Mutations in a nanobody against NADH-quinone oxidoreductase subunit F

The target is NADH-quinone oxidoreductase subunit F from Bacillota, possibly a single domain of it.

Target sequence: MIAIEVCVGSSCFLRGAEAVIRILQELVERHGVKAEVTLRGSFCMESCTQGVTIRIGPHLHRGVFPEQVPALFAREVLSELAGGGGEGGR

Starting nanobody, numbered sequentially along the chain: EVQLAESGGGLVEPGGSLRLSCAASGRISSILSMGWGRQAPGKQRELVATIFSDGTIVYVDSVKGRFTISRDNAKNTVYLQMNSLKPEDTAVYYCNALTSNEDGEIQLSWGQGTQVTVSS

All structures and binding effects described here are computed predictions, not measurements.

1. Once L32→D, G104→N, Q107→K and L108→F are made, the predicted interaction is severely undermined relative to the starting design. Binder L108 originally rests against target helix residues E18, I21 and R22, with a backbone hydrogen bond to Q25, while the other three positions only graze the target. Phenylalanine may be too bulky at 108, but the variant has no reliable pose to confirm this.

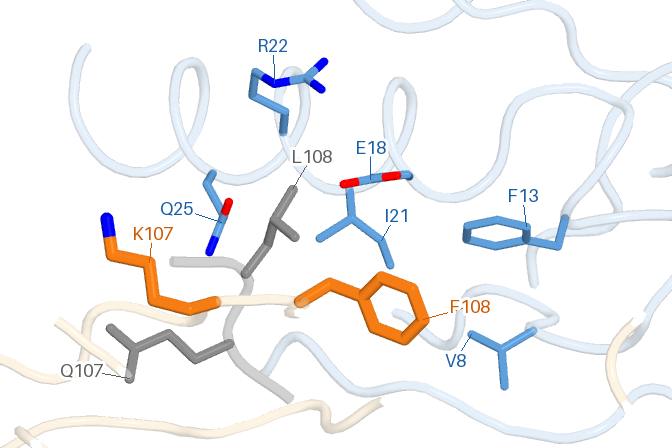
L108→F and Q107→K near target E18, I21, R22 and Q25, with old side chains gray, new ones orange and target residues blue. The close-ups each come from a single predicted structure, whose polar contacts are dashed; the text counts only contacts that most of the models share.

2. A variant with L32→M, L98→F, E105→D and L108→S probably binds far more loosely than the starting design in the model, which cannot place it with confidence. Binder L98 normally contacts target V8 and I21, and binder E105 hydrogen-bonds to target T38. Both contacts may suffer, as may the packing at 108.

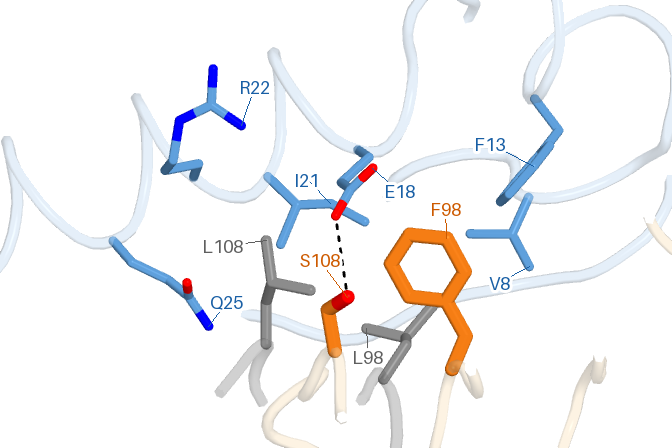
L98→F and L108→S near target V8, F13, I21 and R22.

3. Combining T50→E, V58→G, L98→R and G104→Q gives a large predicted regression, with no dependable binding mode. Binder T50 lies against target F13, and binder V58 against target L14. Placing charges at 50 and 98 while deleting the side chain at 58 plausibly spoils a largely nonpolar contact surface.

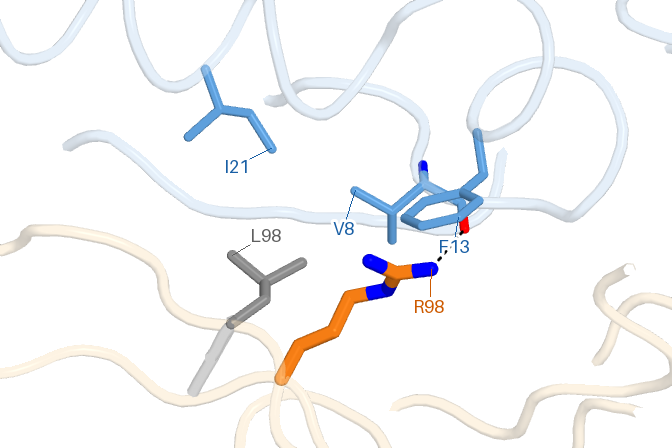
L98→R near target V8, F13 and I21.

4. The model suggests that L98→M alone leaves affinity far lower than before, and the pose becomes uncertain. Methionine is hydrophobic like leucine, but longer, unbranched and more flexible. The CDR3 contact with target V8 and I21 therefore appears to depend on shape as well as nonpolar character.

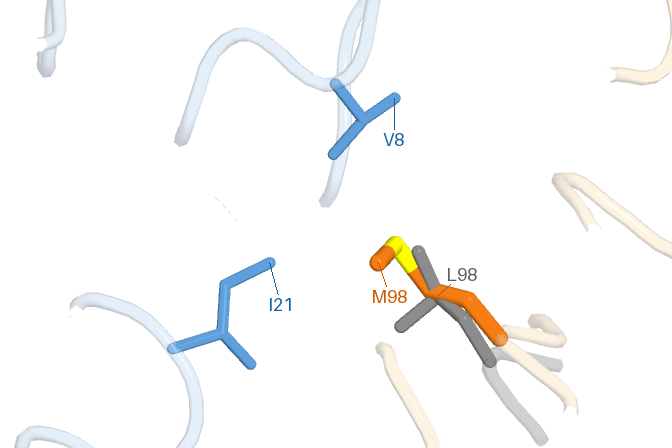
L98→M beside target V8 and I21.

5. With L32→W, F52→L, L98→S and G104→Y, the predicted interface is likely much worse than the starting one, and no convincing complex forms. The variant removes the binder's F52 ring from target S10 and F13, shrinks the side chain at 98 and adds large rings at two marginal contacts. These effects cannot be separated.

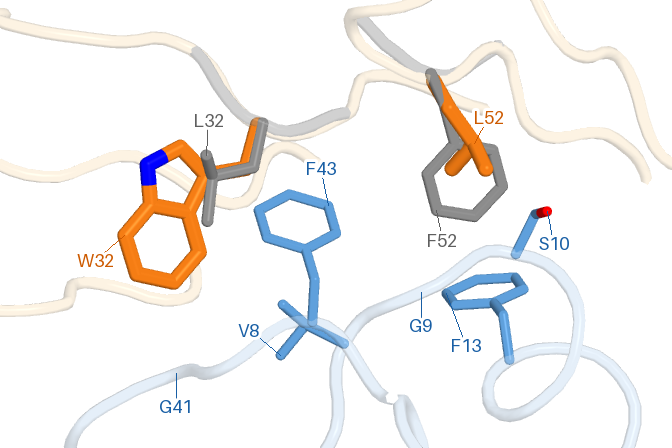
F52→L and L32→W, overlaid on the earlier design's pose, near target V8, S10, F13 and F43.

6. When L108→R is modeled alone, the complex is strongly destabilized and loses its defined pose. Leucine covers target I21 and lies between target E18 and R22. Arginine could in principle pair with E18, but the result suggests that nonpolar packing matters more here, and the nearby R22 may repel it.

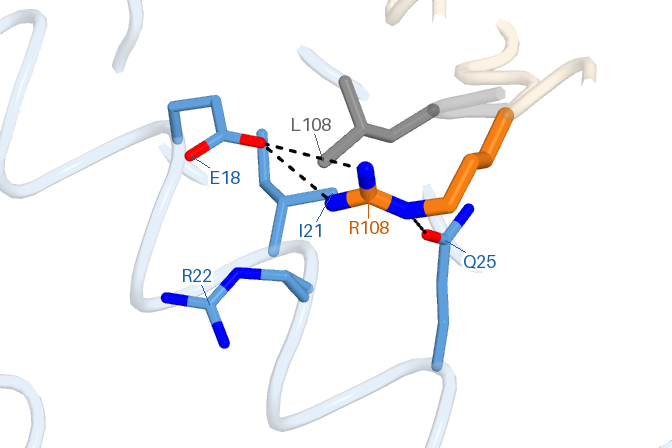
L108→R beside target E18, I21, R22 and Q25.

7. Once F52→L, V58→I, E105→D and I106→L are introduced, the modeled interaction is greatly weakened, leaving no trustworthy pose. Binder I106 normally fits against target I21, L39, R40 and G41 and pairs its backbone with L39. Leucine's different branching could disturb this fit, although the accompanying mutations may be responsible.

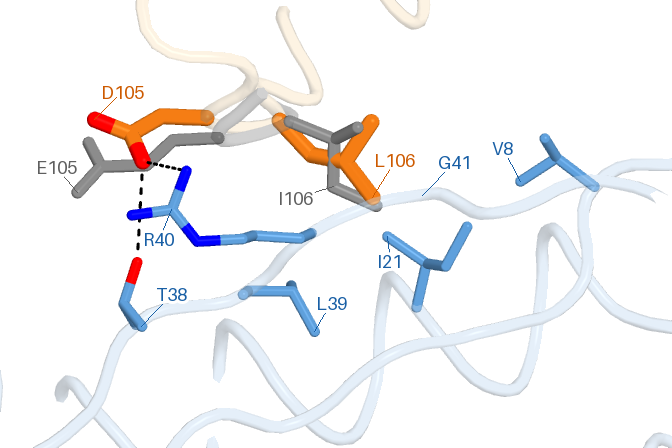
I106→L and E105→D near target I21, T38, L39 and R40.

8. The CDR3 variant with L98→P, D103→E, E105→K and L108→A is predicted to bind far more loosely, and its position on the target is unresolved. It removes two contacting leucines and alters binder D103, whose backbone hydrogen-bonds to target R40. Lysine at 105 might also be repelled by that arginine. The starting design remains the best so far.

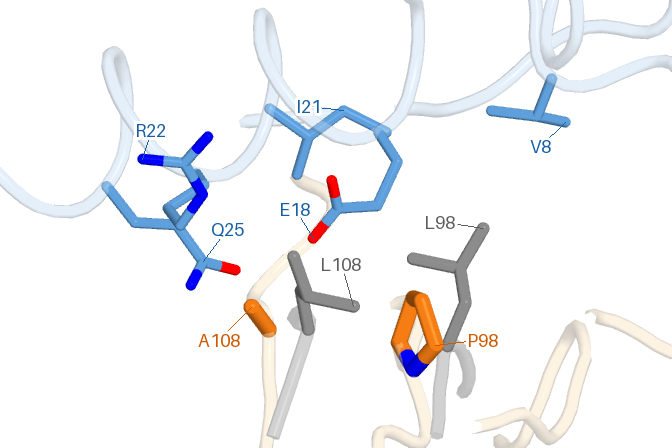
L108→A and L98→P, overlaid on the earlier design's pose, near target V8, E18, I21 and R22.

9. E105→V is a predicted improvement on the starting design. The glutamate's hydrogen bond to target T38 gives way to valine packing against the same residue. An exposed hydrogen bond may be worth little, and β-branched valine may favor an extended backbone where neighboring binder I106 pairs with the target strand. The mutation is carried forward.

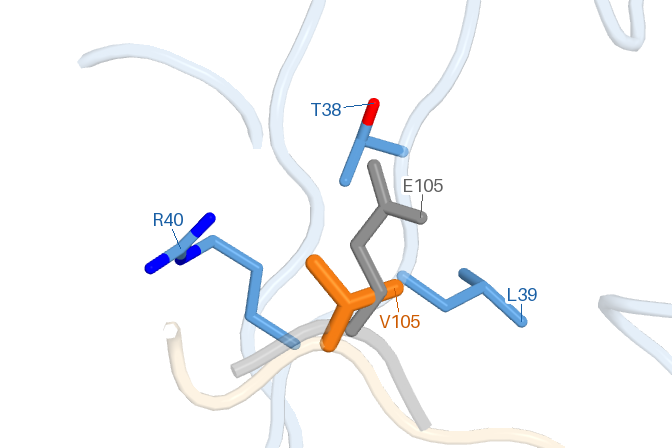
E105→V beside target T38, L39 and R40.

10. The model suggests that V58→I leaves affinity higher than in the best design so far. In that design, this CDR2 valine contacts target S10 and L14, whereas isoleucine contacts F13 and L14. The extra carbon appears to improve coverage of the two hydrophobic helix residues. I58 is retained alongside V105.

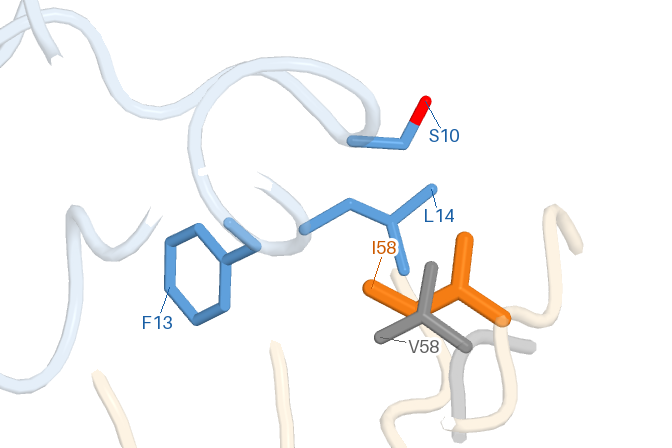
V58→I beside target S10, F13 and L14.

11. For T56→I, I58→R, Y59→D and L98→F, the computed interface is likely far worse than that of the best design so far, with no credible pose. Binder T56 and Y59 make only glancing contacts with target S10 and L14, respectively. The likelier causes are the charge at 58 and the added bulk at 98, where leucine now sits against target V8 and F13.

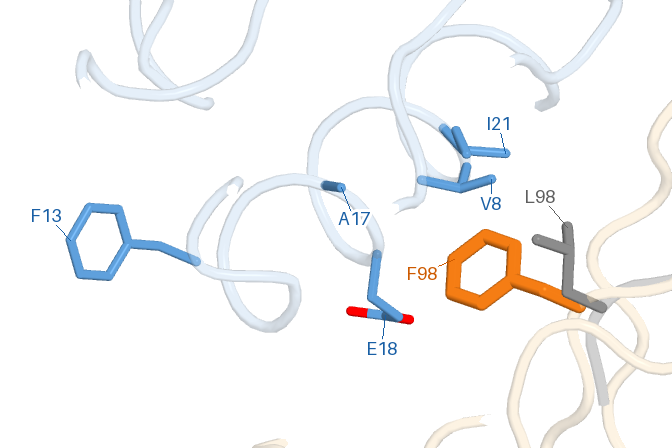
L98→F near target V8, F13, A17, E18 and I21.

12. When S53→I is modeled, the stability of the complex is essentially unaffected. Neither serine nor isoleucine at this CDR2 position makes lasting contact with the target, so the added hydrophobic surface seems to go unused. The variant is not adopted.

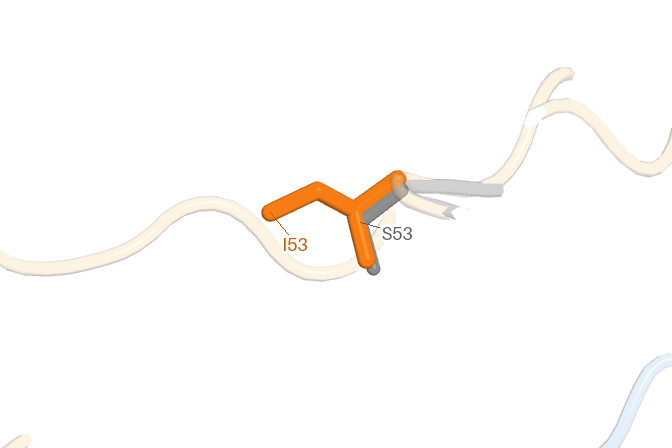
S53→I, with no target residue close enough to be drawn.

13. Once Q107→P is made, the predicted interaction is badly undermined and the binder has no settled pose. The glutamine only brushes target Q25, so lost side-chain contact is an unlikely explanation. Proline restricts the backbone and lacks an amide hydrogen, and it may misalign binder I106 and L108, which both hydrogen-bond to the target through their backbones.

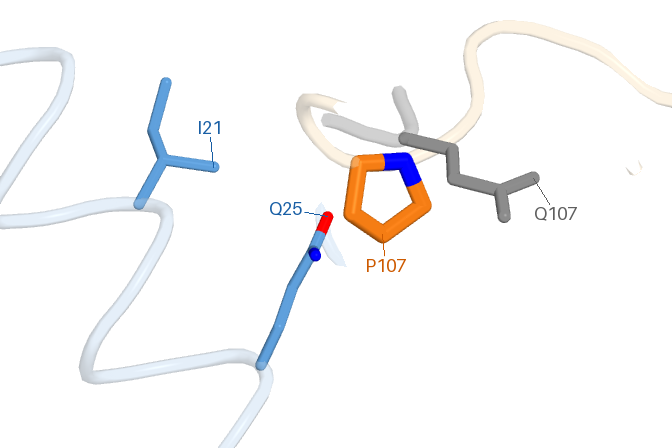
Q107→P, overlaid on the earlier design's pose, near target I21 and Q25.

14. The variant with S33→N, M34→R, S53→I and Q107→R is modeled as probably tighter than the best design so far. In CDR1, N33 rests on target F13, which serine scarcely reaches. Binder positions 34 and 53 still have no persistent target contact, and R107 skims target Q25 as glutamine does. The fuller F13 contact is a plausible contributor, but only S53→I is tested alone, with a neutral result, so credit cannot be assigned. All four mutations are carried forward.

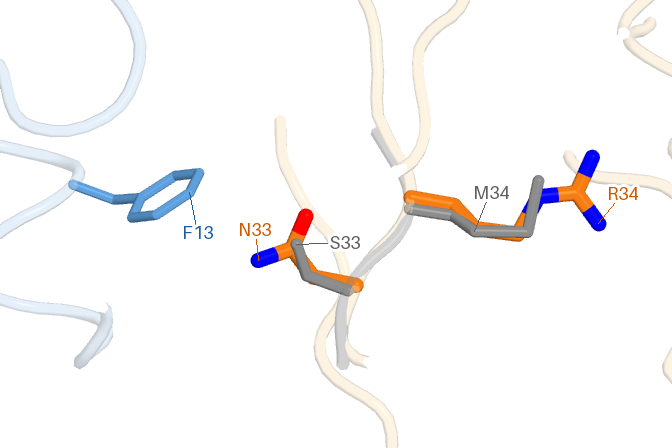
S33→N and M34→R with target F13.

15. I106→T is a large predicted regression from the best design so far. Threonine keeps the backbone pairing with target L39 and the contact with R40, and gains a hydrogen bond to the G41 backbone, but no longer packs against I21, L39 or G41. Elsewhere, binder L47 loses contact with target F13, and binder N96 loses its hydrogen bond to target E18. The new polar bond apparently cannot replace the nonpolar bulk that seats the loop.

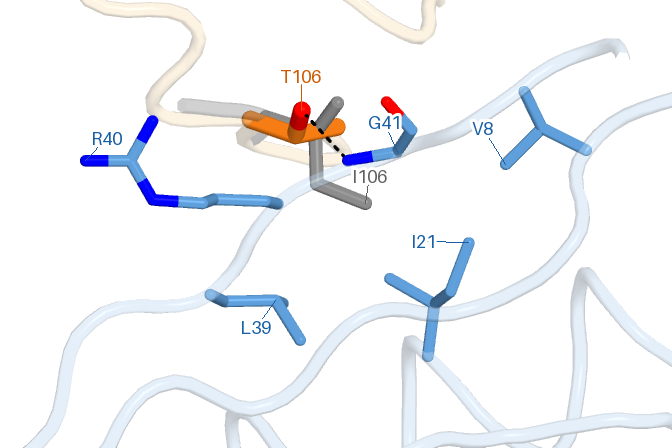
I106→T near target I21, L39, R40 and G41.

16. The model suggests that D103→E, V105→P, I106→L and L108→T together leave affinity far lower than before, without a well-defined complex. Binder V105 by now touches target T38, L39 and R40 only lightly, but proline there could distort the adjacent backbone pairing. Replacing both binder residues that cover target I21, at 106 and 108, may add to the loss.

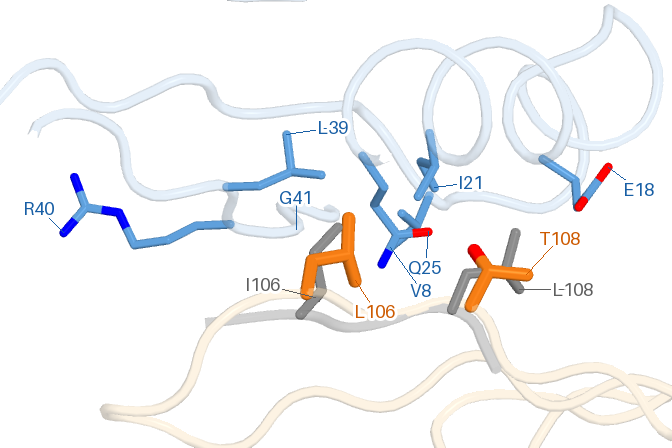
I106→L and L108→T near target E18, I21, Q25 and L39.

17. With F52→R, the predicted interface is likely worse than that of the best design so far. Phenylalanine lies across target G9, S10 and F13, and arginine exchanges this packing for a hydrogen bond to the target V8 backbone. Binder N33 and I58 also lose their contacts with F13, suggesting that the ring helps organize the cluster around it. F52 is kept.

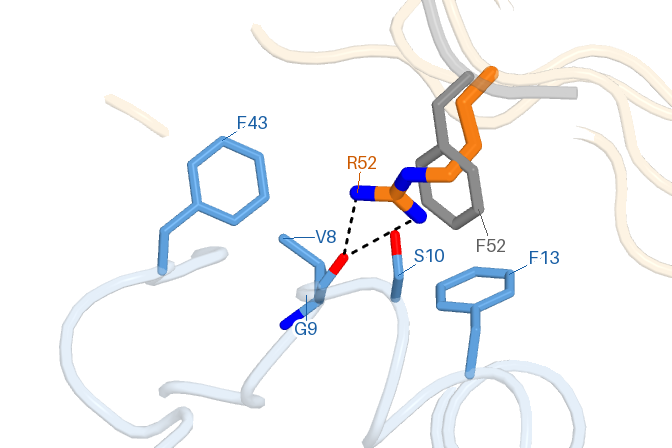
F52→R near target V8, G9, S10 and F13.

The best design overall is variant 14, which carries S33→N, M34→R, S53→I, V58→I, E105→V and Q107→R. It has a confidently modeled interface and is predicted to bind far better than the starting nanobody.

Final sequence: EVQLAESGGGLVEPGGSLRLSCAASGRISSILNRGWGRQAPGKQRELVATIFIDGTIIYVDSVKGRFTISRDNAKNTVYLQMNSLKPEDTAVYYCNALTSNEDGVIRLSWGQGTQVTVSS

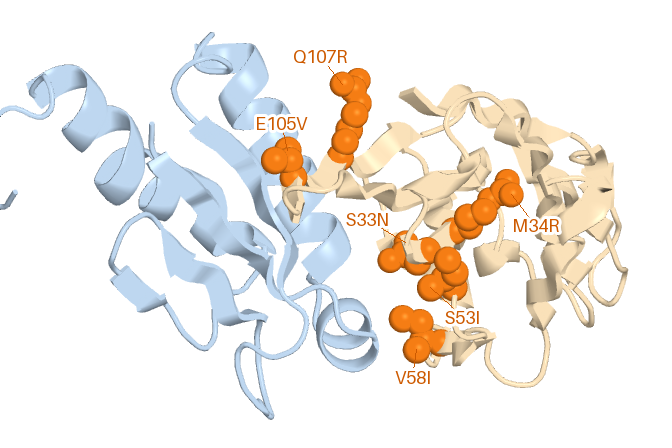
The final complex, with the target pale blue, the binder pale orange and side chains that differ from the start as orange spheres.

The predictions favor a binder that closely covers two nonpolar areas of this target. The first, centered on target F13 and including V8 and L14, is met by binder N33, L47, F52, I58 and L98. It favors an aromatic ring at 52, isoleucine over valine at 58, and leucine at 98, where even methionine fares poorly.

The second spans target I21 and the strand from T38 to G41. Here the predictions favor isoleucine at binder position 106, leucine at 108 and valine over glutamate at 105. The binder backbone at 103, 104, 106 and 108 hydrogen-bonds to target R40, G41, L39 and Q25, respectively. Binder N96 adds a hydrogen bond to target E18, while framework residues R45 and W110 rest against target R22, although these three positions are not varied.

The models argue against arginine at binder positions 52 and 108, threonine at 106 and proline at 107. More generally, they favor preserving the CDR3 backbone and avoiding trades of well-fitted nonpolar packing for a single hydrogen bond.